Minibinder variants against Drosophila C3G

The target is guanine nucleotide-releasing factor 2 (C3G) from Drosophila melanogaster.

Target sequence: KSLEIAEQMTLLDAELFTKIEIPEVLLFAKDQCEEKSPNLNKFTEHFNKMSYWARSKILRLQDAKEREKHVNKFIKIMKHLRKMNNYNSYLALLSALDSGPIRRLEWQKGITEEVRSFCALIDSSSSFRAYRQALAETNPPCIPYIGLILQDLTFVHVGNQDYLSKGVINFSKRWQQYNIIDNMKRFKKCAYPFRRNERIIRFFDNFKDFMGEEEMWQISEKIKPR

Starting binder sequence: SEAEFAKSHLKFLLMIAKLLIRYAREKAEKGDLEYAIEILEYAIEHAKLALYWAEKALEELGDPEAKELIREAEELIKEAEKLIEELKREKEK

No binding measurements enter these notes; every structure and every outcome is a computed prediction.

Variant 1. With H9W, the modelled complex seems more loosely bound, though with some doubt. In helix 1 of the binder, His9 rests against the target's Trp175, whereas the tryptophan lies against target Phe171, Arg174 and Tyr178. Binder Leu13 and Leu49 both lose touch with that arginine, so the larger ring may be crowding its neighbours. The starting design remains the parent sequence, on which the next swap is made.

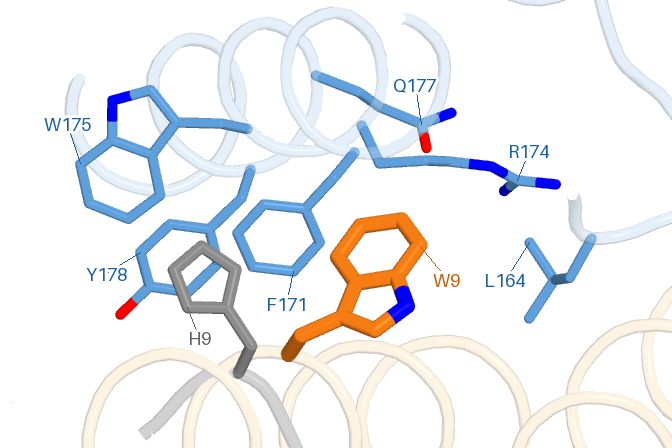
The H9W swap among target Phe171, Arg174, Trp175 and Tyr178, with the old side chain in gray, the new one in orange and target residues in blue. Here and below, any dashes link polar atoms that lie close in one sampled model; some don't hold up in repeat predictions, and the text doesn't count them.

Variant 2. With H9G in place, the target is predicted to be engaged about as well as by the parent sequence. Glycine gives up the contact with target Trp175 and forms no lasting replacement. Since removing the side chain costs so little, the histidine probably contributes little. The swap is not kept.

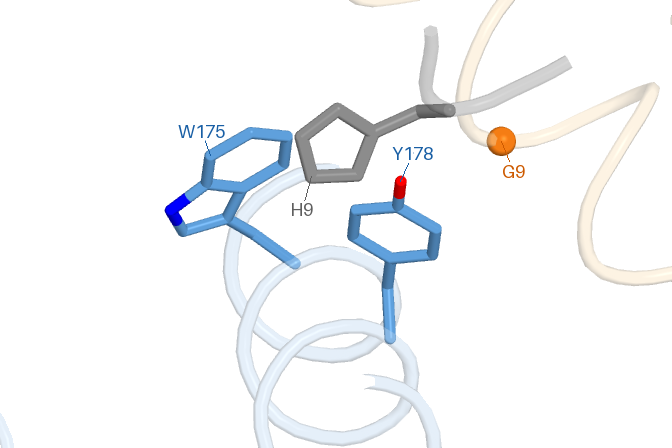
The H9G swap, with target Trp175 and Tyr178.

Variant 3. The H9I mutant looks like an improvement in predicted binding. Isoleucine keeps the histidine's contact with target Trp175 and adds target Phe171, Arg174 and Tyr178. A medium-sized nonpolar side chain plausibly fits this largely aromatic patch, where histidine is too polar, glycine offers nothing and tryptophan may be too bulky. H9I is carried forward.

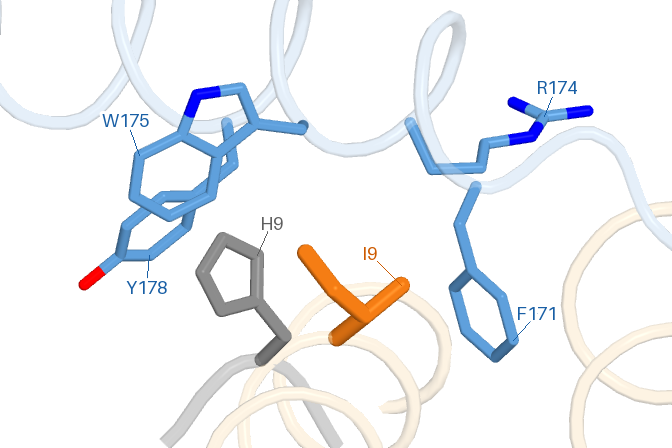
The H9I swap among target Phe171, Arg174, Trp175 and Tyr178.

Variant 4. Of the parent sequence and the H46D variant, neither is predicted to be the better binder. His46, in binder helix 2, only grazes target Arg174 and Gln177, while the aspartate forms a salt bridge with that arginine. The cost of stripping water from the charges may cancel the gain, as may a new close approach between binder Glu45 and target Asp162, both negative. The binder keeps His46.

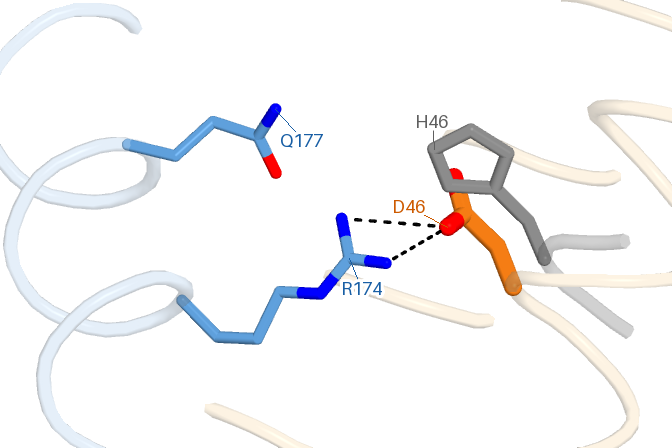
The H46D swap beside target Arg174 and Gln177.

Variant 5. What W53R does to predicted binding, relative to the parent sequence, is reduce it sharply. Both the old and new side chains lie against target Ile169 and Phe171, but arginine brings a charge to this hydrophobic surface, which is a likely penalty. Farther away, the salt bridge between binder Arg22 and target Glu21 also disappears. The swap is dropped.

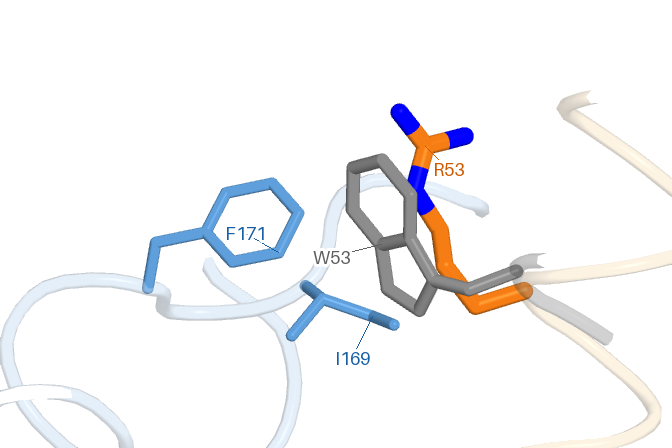
The W53R swap beside target Ile169 and Phe171.

Variant 6. With W53I, the modelled complex seems more tightly bound. Isoleucine meets the same target residues as tryptophan, Ile169 and Phe171, so the contacts alone do not explain the gain. Taken with the arginine result, it suggests that this site prefers a nonpolar side chain and accommodates a compact one more easily. W53I joins H9I in the parent sequence.

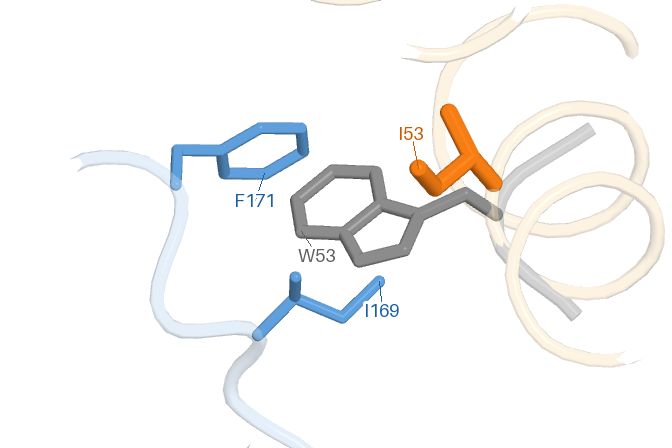
The W53I swap beside target Ile169 and Phe171.

Variant 7. With Y35Q and L49V in place, the target is predicted to be engaged less well than by the parent sequence. Binder Tyr35 leans on target Lys36, and glutamine trades that contact for a hydrogen bond to target Glu35. At binder position 49, valine still touches target Tyr163 and Ile169 but falls short of target Arg174, which leucine reaches. Either loss of packing could be responsible, and neither swap is kept.

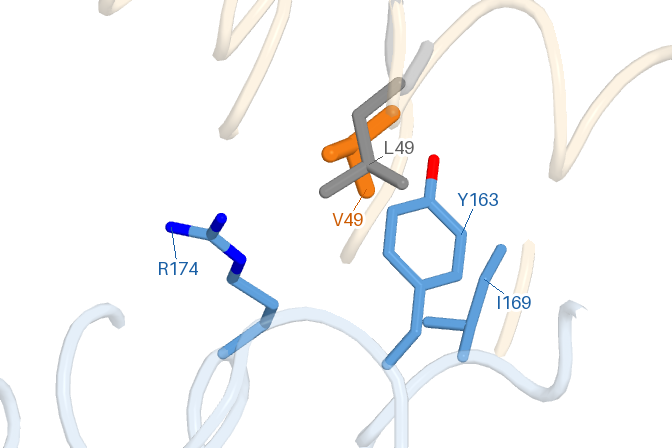
The L49V swap, with target Tyr163, Ile169 and Arg174.

Variant 8. The double mutant with M15W and L49D looks like a wash in the predictions. Binder Met15 only brushes target Lys185, while tryptophan spreads across target Ile22, Ile181 and Lys185. Aspartate at binder position 49 forms a salt bridge with target Arg174, but it loses leucine's contacts with target Tyr163 and Ile169 and sits near the negative charge of target Asp162. Gains and losses may balance, though the two swaps cannot be judged separately. The parent sequence is unchanged.

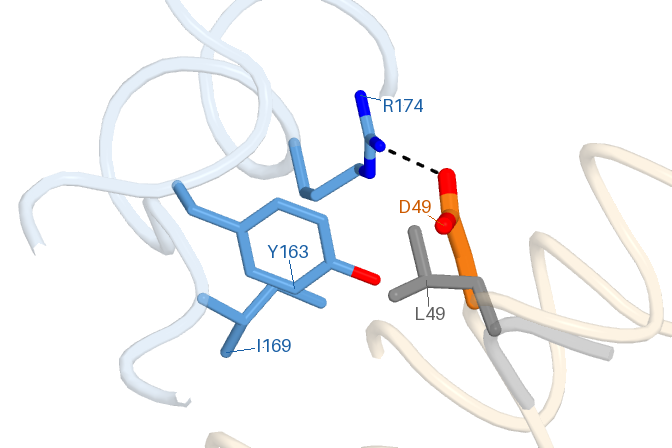
The L49D swap, with target Tyr163, Ile169 and Arg174.

Variant 9. Between the parent sequence and the Y42G variant, neither comes out ahead in computed binding. Binder Tyr42 lies against target Leu27 and Lys30. With glycine, the binder is modelled in a different pose, where position 42 merely skims target Ser124 and Phe128. The tie therefore compares different arrangements and does not show that the tyrosine is dispensable in the original one. The binder keeps Tyr42.

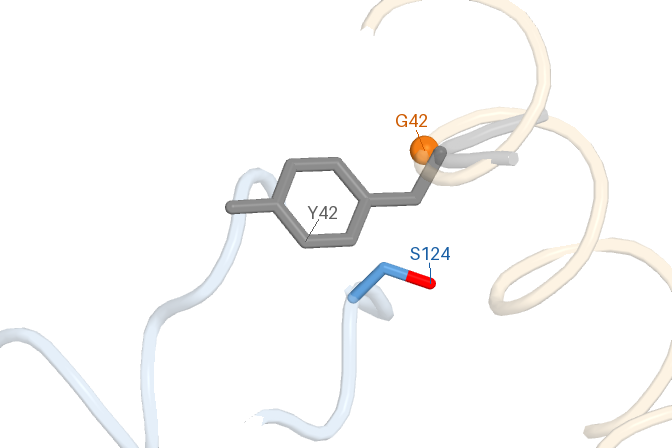
The Y42G swap near target Ser124, with the old binder laid onto the new pose.

Variant 10. What L20D and H46L together do to predicted binding is reduce it greatly. Binder Leu20 sits against target Pro23 and Leu27, whereas aspartate loses the leucine and hardly reaches the proline. Binder position 46 makes only glancing contact with target Arg174 before and after. Placing a charge at a hydrophobic patch makes L20D the likelier cause, although this variant does not isolate it. Both swaps are dropped.

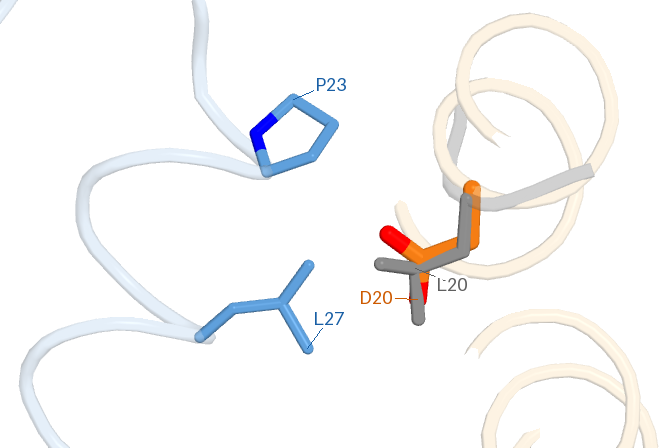
The L20D swap beside target Pro23 and Leu27.

Variant 11. With S8L, M15E and L49I, the complex is predicted to be more tightly bound. Binder Ser8 has no stable partner, while leucine there reaches target Tyr178. Glutamate at binder position 15 turns methionine's faint contact with target Lys185 into a salt bridge. Isoleucine at binder position 49 keeps target Ile169 and exchanges target Tyr163 and Arg174 for Asp162. The added nonpolar contact and the charge pair are both plausible contributors, but the credit belongs to the set. All three swaps enter the parent sequence.

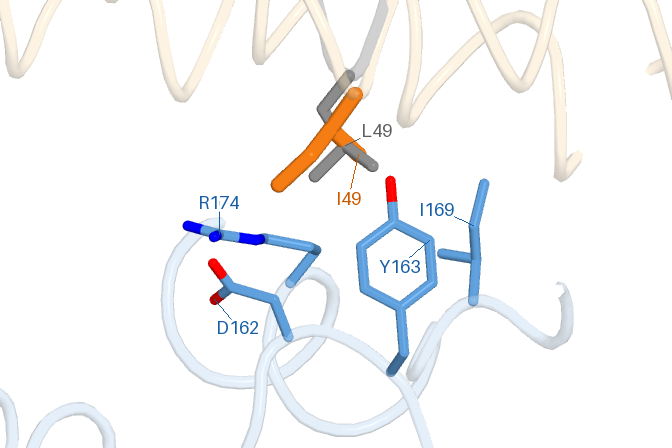
The L49I swap, with target Asp162, Tyr163, Ile169 and Arg174.

Variant 12. With I9W, L19E and D32Y in place, predicted engagement of the target is far worse than with the parent sequence. Tryptophan keeps isoleucine's partners and adds target Tyr178, yet binder Phe5 and Ala6 lose target Phe171, and binder Leu8 loses target Tyr178. This resembles the crowding suspected in variant 1. Glutamate at binder position 19 stays against target Pro23 but loses leucine's contact with target Ile22. In the binder's loop, replacing Asp32 removes a salt bridge with target Lys36, and the tyrosine finds no lasting partner. Any of the three could contribute, and none is kept.

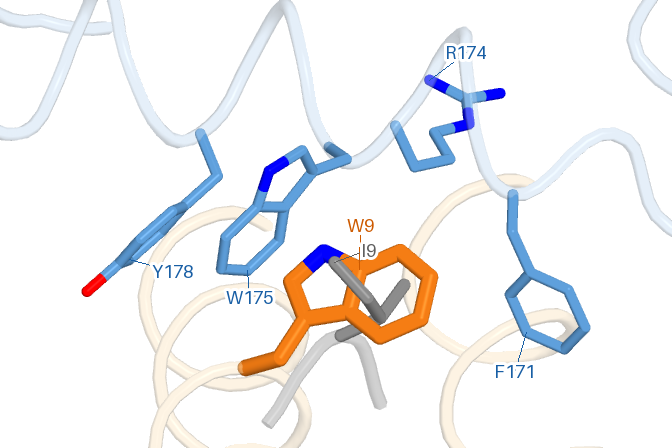
The I9W swap among target Phe171, Arg174, Trp175 and Tyr178.

Variant 13. The L20T mutant looks like a step backward in predicted binding. Leucine covers target Pro23 and Leu27, while the shorter, more polar threonine only grazes the proline. Binder Arg22 also loses its salt bridge with target Glu21, and binder Tyr23 and Lys27 lose their hydrogen bonds to the backbone of target Lys36. New contacts, including a salt bridge from binder Glu38 to that target lysine, apparently do not compensate. Since even an uncharged replacement fares worse, leucine's nonpolar bulk seems to matter in itself. The binder keeps Leu20.

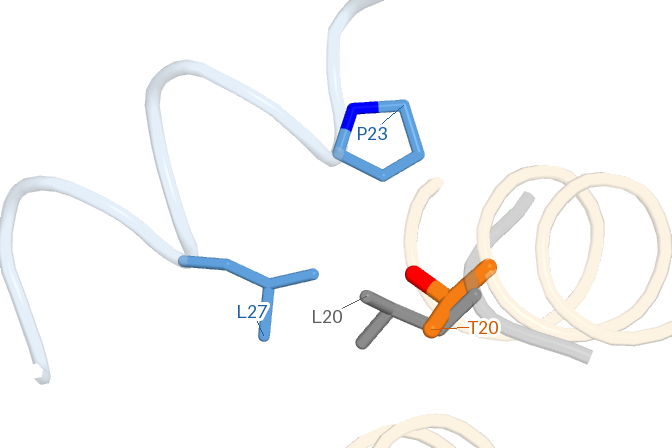
The L20T swap beside target Pro23 and Leu27.

Variant 14. Of the parent sequence and the variant carrying Y23H, I39V and I49Y, the better predicted binder is the parent. Binder Tyr23 touches target Glu21, Pro23, Glu24 and Leu27 and hydrogen-bonds to the backbone of target Lys36. Histidine manages only the proline contact and a hydrogen bond to target Glu21, which loses its salt bridge with binder Arg22. Valine at binder position 39 retains isoleucine's contact with target Leu27. Tyrosine at binder position 49 gains target Tyr163, Arg174 and a hydrogen bond to the backbone of target Asp162, but both it and binder Ile53 lose target Ile169. Reduced packing around either binder position 23 or 49 could explain the result. None of the swaps is kept.

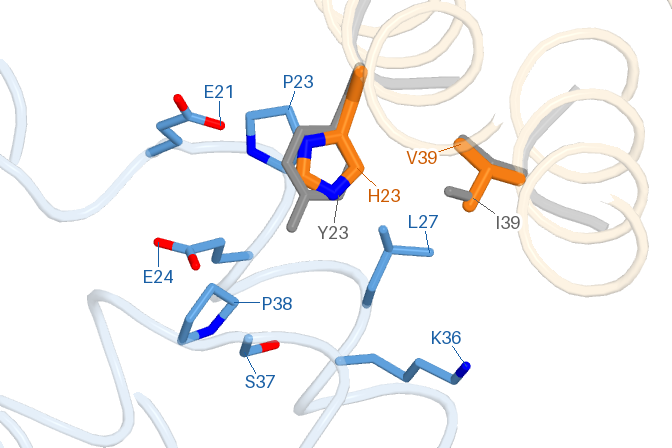
The Y23H and I39V swaps, with target Glu21, Pro23, Glu24, Leu27 and Lys36.

The best design in the series is variant 11, which carries S8L, H9I, M15E, L49I and W53I. It is predicted to bind far better than the starting design, and its interface is modelled with confidence.

Final binder sequence: SEAEFAKLILKFLLEIAKLLIRYAREKAEKGDLEYAIEILEYAIEHAKIALYIAEKALEELGDPEAKELIREAEELIKEAEKLIEELKREKEK

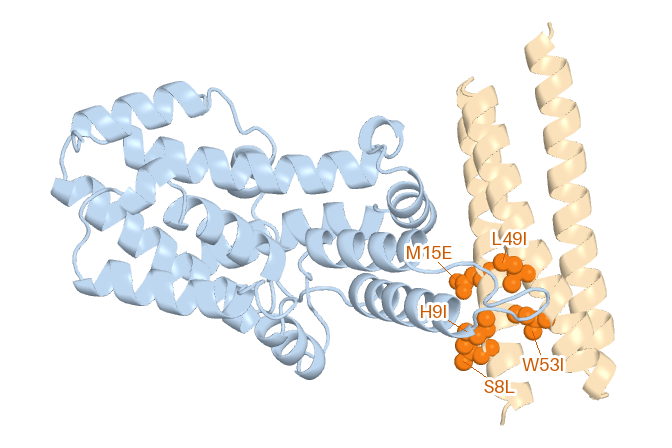
The whole final complex, with the target in pale blue, the binder in pale orange and the side chains that differ from the start as orange spheres.

The predictions favor a binder that covers two largely hydrophobic patches on this target. The first includes target Ile169, Phe171, Trp175, Tyr178 and Ile181. Compact nonpolar side chains suit it at binder positions 9 and 53, where isoleucine is supported by single swaps. Binder Phe5 and Phe12 add untested aromatic contacts, while binder Leu8 and Ile49 are supported only as a set with Glu15.

The second patch centres on target Ile22, Pro23 and Leu27. Here the predictions most clearly favor leucine at binder position 20, with binder Leu19, Tyr23, Ile39 and Tyr42 completing the modelled cover. Around the patches, binder Glu15, Arg22 and Asp32 pair with target Lys185, Glu21 and Lys36, respectively, although neither variant that places an aspartate against target Arg174 improves predicted binding.

The predictions argue against arginine at binder position 53, short polar or charged residues at position 20 and probably tryptophan at position 9. Glycine at position 42 calls for caution because it changes the modelled pose. Overall, they favor side chains that fit the nonpolar surface while leaving their neighbours' contacts intact.